Q: The target is a bacterial DUF6985 domain-containing protein, with this sequence: MLHDIFGEITFDIGWKRETDISLFGKNYTVKLKIQAYFEEDGITQEQEKSYLAYREDEAGKLHAAEALLRSYSDAPTTRFCPKTLLFGRDGSCALLFDDVEEPEEGIAVCLLPEEKVVSQDEYL

The starting design is a 68-residue minibinder: NEYLERLIKEIEELIEKFKRGEYSEDRIIDVLSIAKAMSDKGPKFKKLKEENLKLRRKIRREKREANQ

Predicted starting complex, target first:
Amino acid sequence: MLHDIFGEITFDIGWKRETDISLFGKNYTVKLKIQAYFEEDGITQEQEKSYLAYREDEAGKLHAAEALLRSYSDAPTTRFCPKTLLFGRDGSCALLFDDVEEPEEGIAVCLLPEEKVVSQDEYL
Amino acid sequence: NEYLERLIKEIEELIEKFKRGEYSEDRIIDVLSIAKAMSDKGPKFKKLKEENLKLRRKIRREKREANQ
């Protein structure tokens, strides 16, 4: 499906496509996920507004994520690998990372509505 | 509510498929984020979230061990 805001997305337990981000000068391909329970639930206004806000200041949001990761680890580029940019039904936005030091849990860097780091078990 | 009952049933079916190895870890993340959003709608959603979390941890452990 071609969405006016999100581009070409497919439904498989939520709306999905790939996107590229830059963190610490490195380029990563991550999954962009727009949370939905059923296809007929569509995409919320909150999700659209959050994505537009993210896109409007993507560099600033990713810079904030870098700063948060540096506060969490001395070697964030070797510890954390980004996997998913997730937009929740309420318009929350988080970047999910694998964590080599806590591989069963991972971490989430929240970007909207507030910036913080939490475990993925707590976030999910 | 009929919507919530449908959602519970869908989550339960996905958990059973995952136990049979029919889903990847990526799809478990999708189900977990849904269960989190609904966790305040009753103890059944909270239980489903906890069950999904255990399955995700198990899958991540098995994947890491297989790739050592």

How does it sit?

A: All structures and binding effects here are computed from predicted complexes, not measured. The binder's first helix rests on the target's Ile13, Tyr37 and Phe38. Its second runs past the target's Lys33, Gln35 and Leu124, and its third points arginines at the target's acidic Asp98, Glu104 and Asp121. Each step mutates the parent, meaning the best design so far.

Q: What does K46A do?

A: The binder's Lys46, in helix 3, has no steady target contact. The mutation is predicted to be neutral. Alanine makes no contact either, and the parent stays.

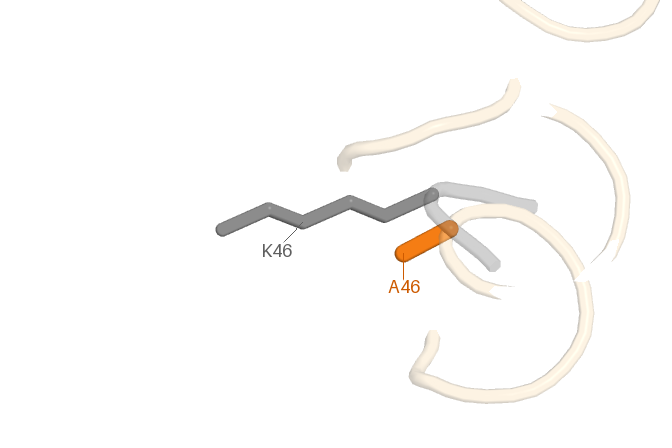
K46A, with no target residue near enough to draw; close-ups show old side chains in gray, new ones in orange and target residues in blue. Dashes in these pictures mark polar contacts in a single prediction; some don't hold up in repeat predictions, and the text doesn't count them.

Q: And Y3F with R56Q?

A: Tyr3 packs against the target's Tyr37, Phe38 and Asp41, hydrogen-bonding to the last. Arg56 bonds to the target's Gln120 and forms a salt bridge with Asp121. The variant ranks lower and is dropped. Its pose is too uncertain to read, though losing the hydroxyl or the charge could be responsible.

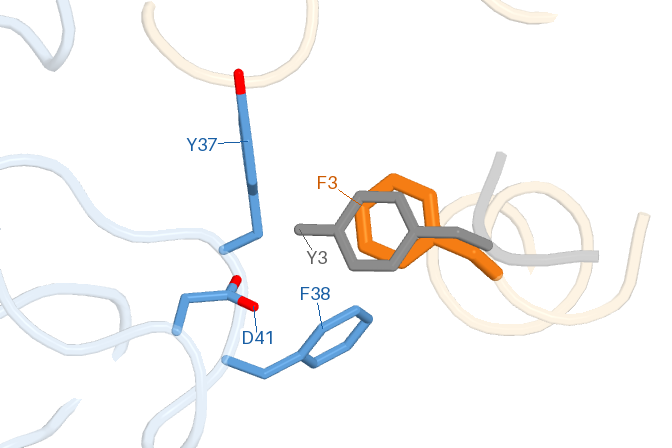
Y3F beside the target's Tyr37, Phe38 and Asp41.

Q: What about I29E, V31W and R64M?

A: Ile29 touches the target's Leu124, Val31 its Ile13, and Arg64 its Pro103 and Glu104. Computed binding holds level, so the parent remains. Glu29 reaches the target's Lys33, Thr84 and Leu96, Trp31 stays on Ile13, and Met64 keeps Pro103 but loses the Glu104 salt bridge. Gains and losses may cancel.

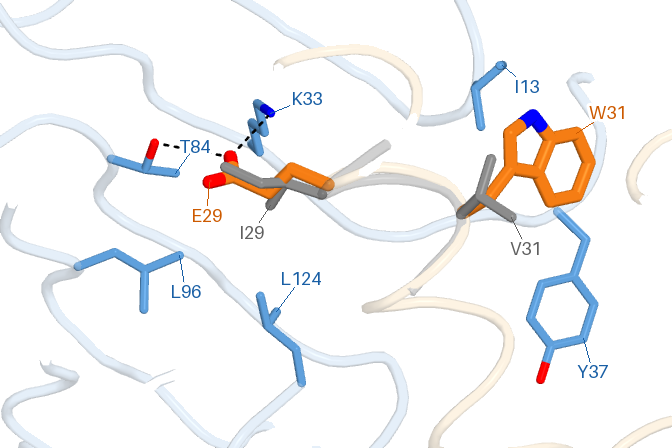
I29E and V31W among the target's Ile13, Lys33, Tyr37, Thr84, Leu96 and Leu124.

Q: How do K36N and K49H fare?

A: Lys36 lies against the target's Tyr123 and Leu124, bonding to the Tyr123 backbone, while Lys49 only grazes Leu124. Computed binding goes up, and this becomes the parent. Asn36 retains the backbone bond, and His49 both packs on Leu124 and bonds to its backbone. That firmer hold on the target's chain end probably helps, though the mutations are not separated.

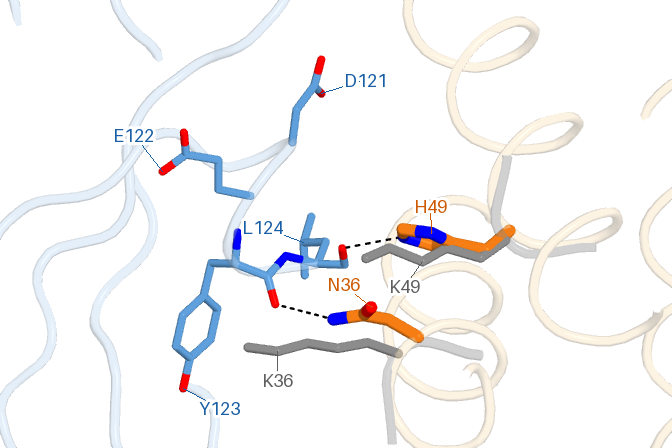
K36N and K49H near the target's Asp121, Glu122, Tyr123 and Leu124.

Q: What happens with Y3P, L53R and R64V?

A: Tyr3 sits on the target's Tyr37, Phe38 and Asp41, Leu53 on its Asp121, and Arg64 on its Pro103 and Glu104. By the model, the variant is less likely to bind, and it is discarded. No reliable pose emerges. Losing the Tyr3 ring is one possible cause among several.

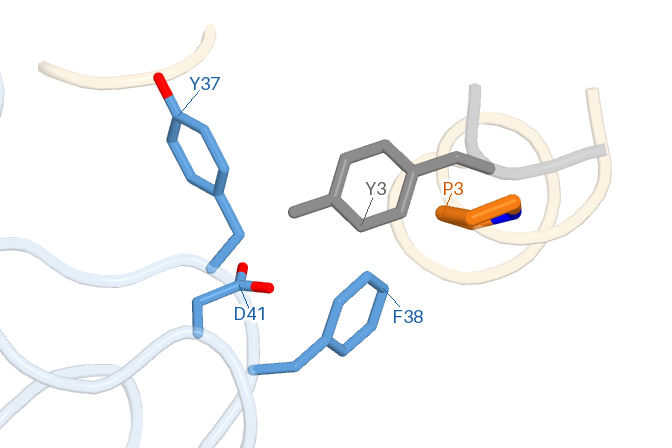
Y3P laid onto the earlier design's pose, by the target's Tyr37, Phe38 and Asp41.

Q: And E10A, R57I and R61K?

A: Glu10 leans on the target's Phe38. Arg57 forms salt bridges with the target's Glu104, Glu105 and Asp121, and Arg61 with Glu104. The predicted effect is negative, leaving the parent in place. Ala10 still meets Phe38, but Ile57 and Lys61 hardly reach the acidic patch, so lost charge pairing is the likely cost.

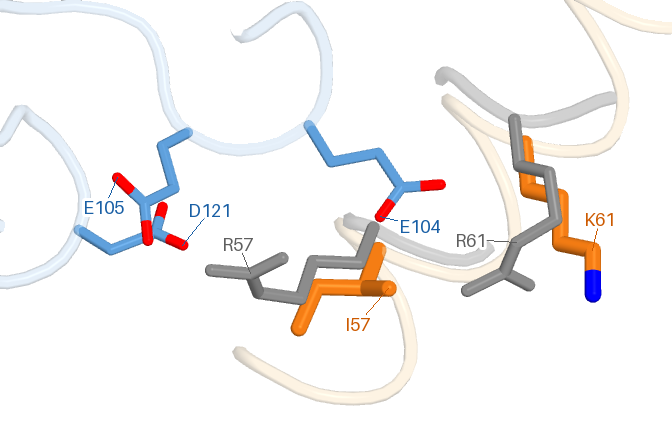
R57I and R61K facing the target's Glu104, Glu105 and Asp121.

Q: What of E10F, D30S and M38E?

A: Glu10 touches the target's Phe38, and Met38 its Tyr37. Asp30 packs on the target's Ile13 and pairs with Lys16 and Lys33. This variant ranks far higher and takes over as parent. Phe10 spans Ile13 and Phe38, plausibly suiting those nonpolar side chains better than a carboxylate. Ser30 trades salt bridges for hydrogen bonds to Lys33 and the Ile13 backbone, and Glu38 adds one to Tyr37. The credit belongs to the set.

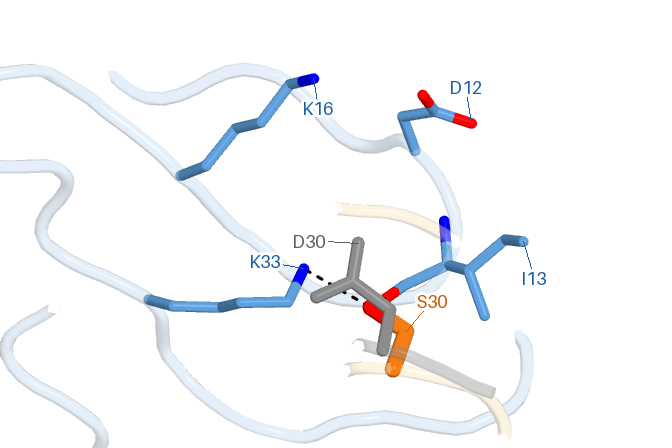
D30S with the target's Asp12, Ile13, Lys16 and Lys33.

Q: What does H49L do?

A: His49 packs against the target's Leu124 and bonds to its backbone. Computed binding goes down, so histidine stays. Leucine only brushes Leu124, as lysine did, and its side chain cannot hydrogen-bond. The polar ring seems to fit this spot better.

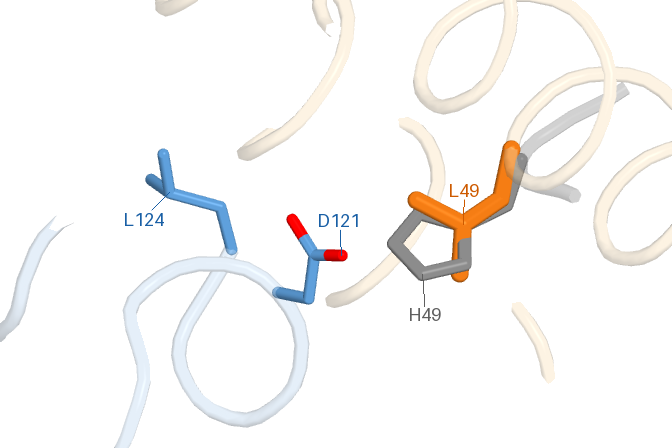
H49L near the target's Asp121 and Leu124.

Q: How about R6K with L32Y?

A: Arg6 rests on the target's Phe38 and pairs with Glu40; Leu32 rests on its Leu124. The pair is predicted to be deleterious and is not kept. Lys6 preserves those contacts, but Tyr32 leaves Leu124 for the target's Gln35, Tyr37 and Arg89. The binder's Ser33 and Asn36 each lose a hydrogen bond, suggesting that the larger ring disturbs helix 2's seating.

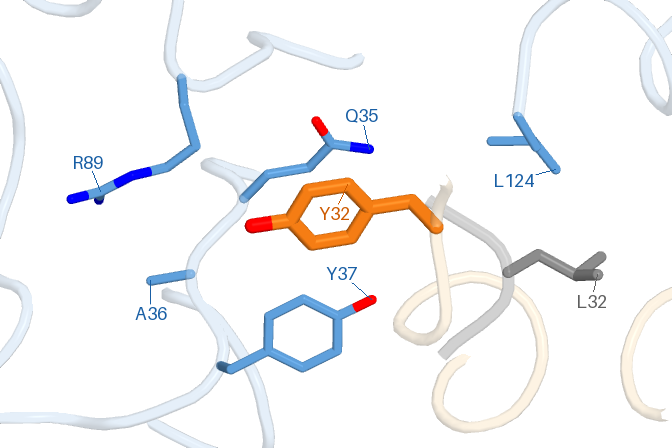
L32Y amid the target's Gln35, Ala36, Tyr37, Arg89 and Leu124.

Q: And R64Y?

A: In this parent, Arg64 only packs on the target's Pro103. The predicted effect is positive, and Tyr64 is carried forward. It also lies on Pro103, and the binder's Arg60 gains a bond to the target's Glu104 backbone. Aromatic rings often stack well on proline, which may explain the gain.

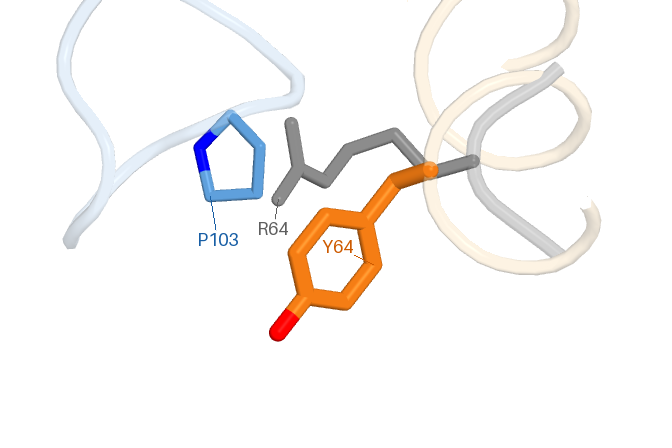
R64Y beside the target's Pro103.

Q: What comes of S33P and E38M?

A: Ser33 hydrogen-bonds to the target's Gln35, and Glu38 to its Tyr37. Computed binding goes down sharply, and the parent stands. Pro33 packs on Gln35 and Leu124, and Met38 on Tyr37, but those hydrogen bonds are gone. A mid-helix proline may also distort helix 2.

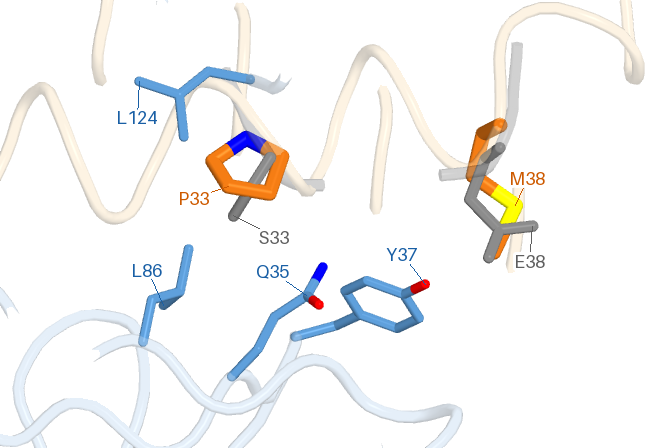
S33P and E38M with the target's Gln35, Tyr37, Leu86 and Leu124.

Q: What about L7M and R27Q?

A: Leu7 nestles against the target's Tyr37 and Phe38. Arg27 touches the target's Ile13 and forms a salt bridge with Asp12. The variant ranks far lower and is set aside. Met7 keeps the same partners, while Gln27 offers Asp12 a hydrogen bond without a charge. That may be the cost, though the binder's Tyr3, Asn36 and His49 also lose contacts.

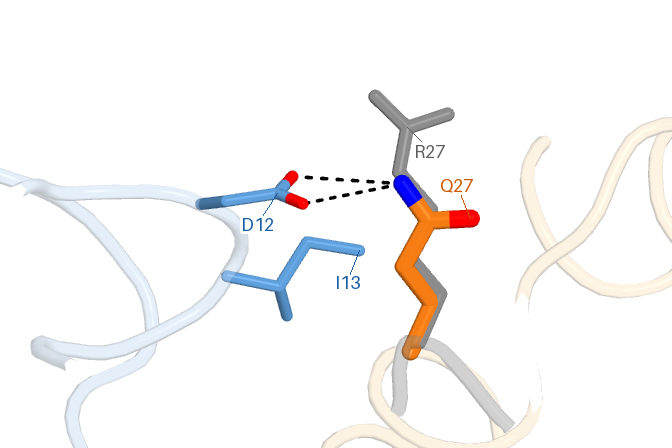
R27Q next to the target's Asp12 and Ile13.

Q: And I29V with R60E?

A: Ile29 packs on the target's Leu96 and Leu124. Arg60 pairs with the target's Asp98 and bonds to the backbone of Pro103 and Glu104. The model makes this variant much less likely to bind, so neither mutation survives. Val29 loses Leu96, and Glu60 gives up the arginine's bonds while placing a negative charge near Asp98. Repulsion probably contributes.

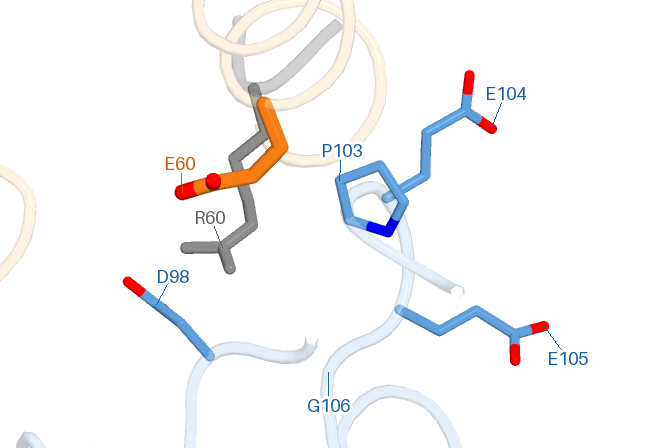
R60E by the target's Asp98 and its Pro103 to Gly106 loop.

Q: How do E2P, Y23S and K63R fare?

A: None of the binder's Glu2, Tyr23 and Lys63 touches the target steadily. The predicted effect is strongly negative, and the parent is unchanged. Pro2 and Ser23 remain out of contact, and Arg63 gains a salt bridge to the target's Asp98. The contacts do not explain the drop.

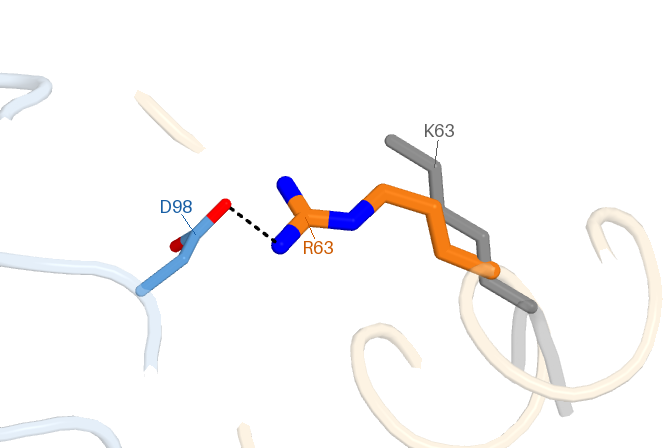
K63R with the target's Asp98.

Q: What does L32I do?

A: Leu32 lies against the target's Leu124. The variant ranks lower, so leucine stays. Ile32 still touches Leu124, but the binder's Asn36 loses its bond to the target's Tyr123 backbone, as it did with Tyr32. Side-chain shape here may set how the neighboring turn sits.

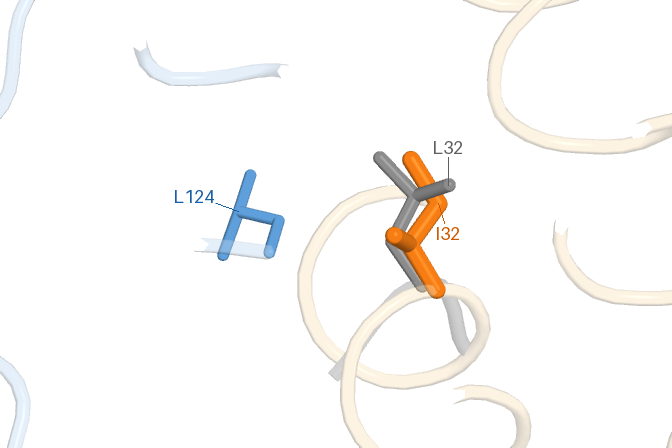
L32I against the target's Leu124.

Q: What about K46A on the current parent?

A: Lys46 still lacks a steady target partner. Computed binding is essentially unchanged, and the mutation is not adopted. Ala46 likewise stays out of the interface.

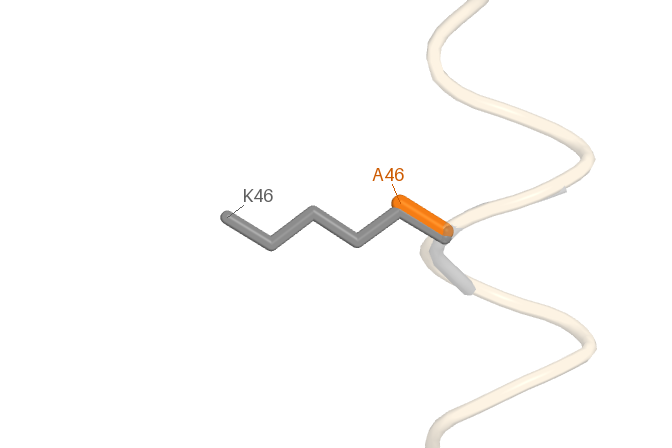
K46A, with no target residue close enough to show.

Q: And K63R alone?

A: Lys63 has no lasting contact with the target. The mutation is predicted to be neutral, and the parent is retained. Arg63 again pairs with the target's Asp98, perhaps adding little because Arg60 already does. The earlier drop therefore seems to need E2P, Y23S or both, possibly through the binder's own fold.

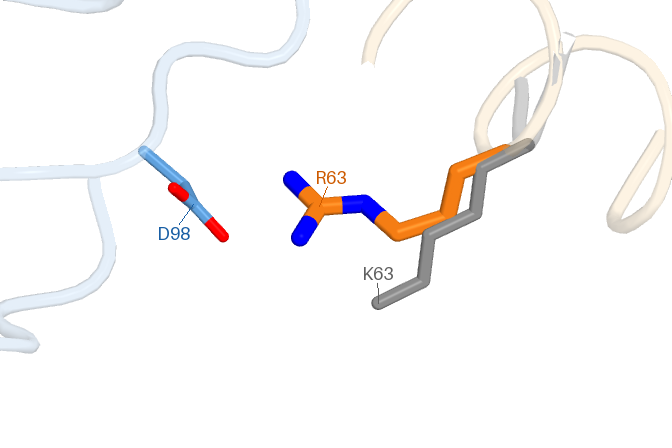
K63R alone, near the target's Asp98.

Q: What happens with L14Q and N52L?

A: Leu14 touches the target's Ile13, and Asn52 has no steady target contact. The pair is predicted to be beneficial and is kept. Gln14 stays on Ile13, Leu52 remains out of contact, and the binder's Val31 regains Ile13. Leucine may favor helix 3 more than asparagine does, but the contacts say little about the gain.

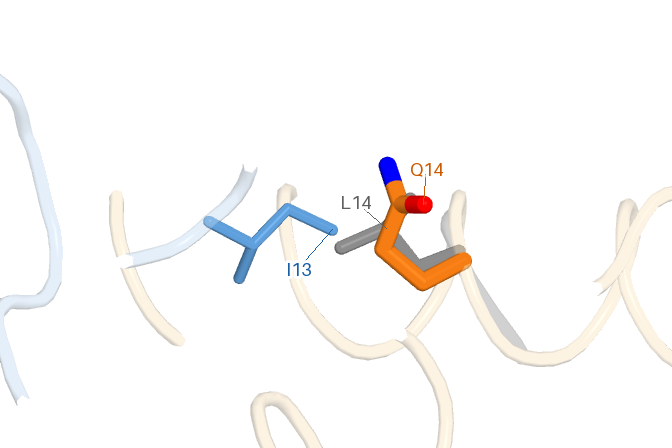
L14Q beside the target's Ile13.

Q: Which design is best overall?

A: The one carrying E10F, L14Q, D30S, K36N, M38E, K49H, N52L and R64Y. It ranks far higher than the start, with a confidently predicted interface.

Its sequence is: NEYLERLIKFIEEQIEKFKRGEYSEDRIISVLSIANAESDKGPKFKKLHEELLKLRRKIRREKYEANQ

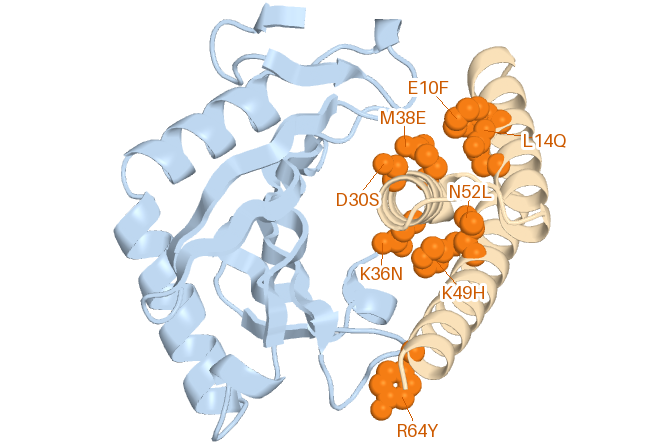
The final complex, with the target pale blue, the binder pale orange and side chains that differ from the start as orange spheres.

Q: What does this target want from a binder?

A: The predictions favor aromatic and nonpolar side chains at binder positions 3, 7 and 10, covering the target's Ile13, Tyr37 and Phe38. They favor hydrogen-bonding residues at 30, 33 and 38, facing the target's Lys33, Gln35 and Tyr37. Around the target's Tyr123 and Leu124, they prefer Leu32, Asn36 and His49. Binder arginines at 27, 56, 57, 60 and 61 suit the target's acidic regions, and Tyr64 suits its Pro103. Only positions 32, 49 and 64 have these preferences supported by single mutations; the rest are inferred from combinations.

The predictions argue against removing those arginines, putting an acid near the target's Asp98, placing proline in the binder's helices or reshaping Leu32. They also caution that an extra salt bridge need not help, and that residues outside the interface are not always free to change.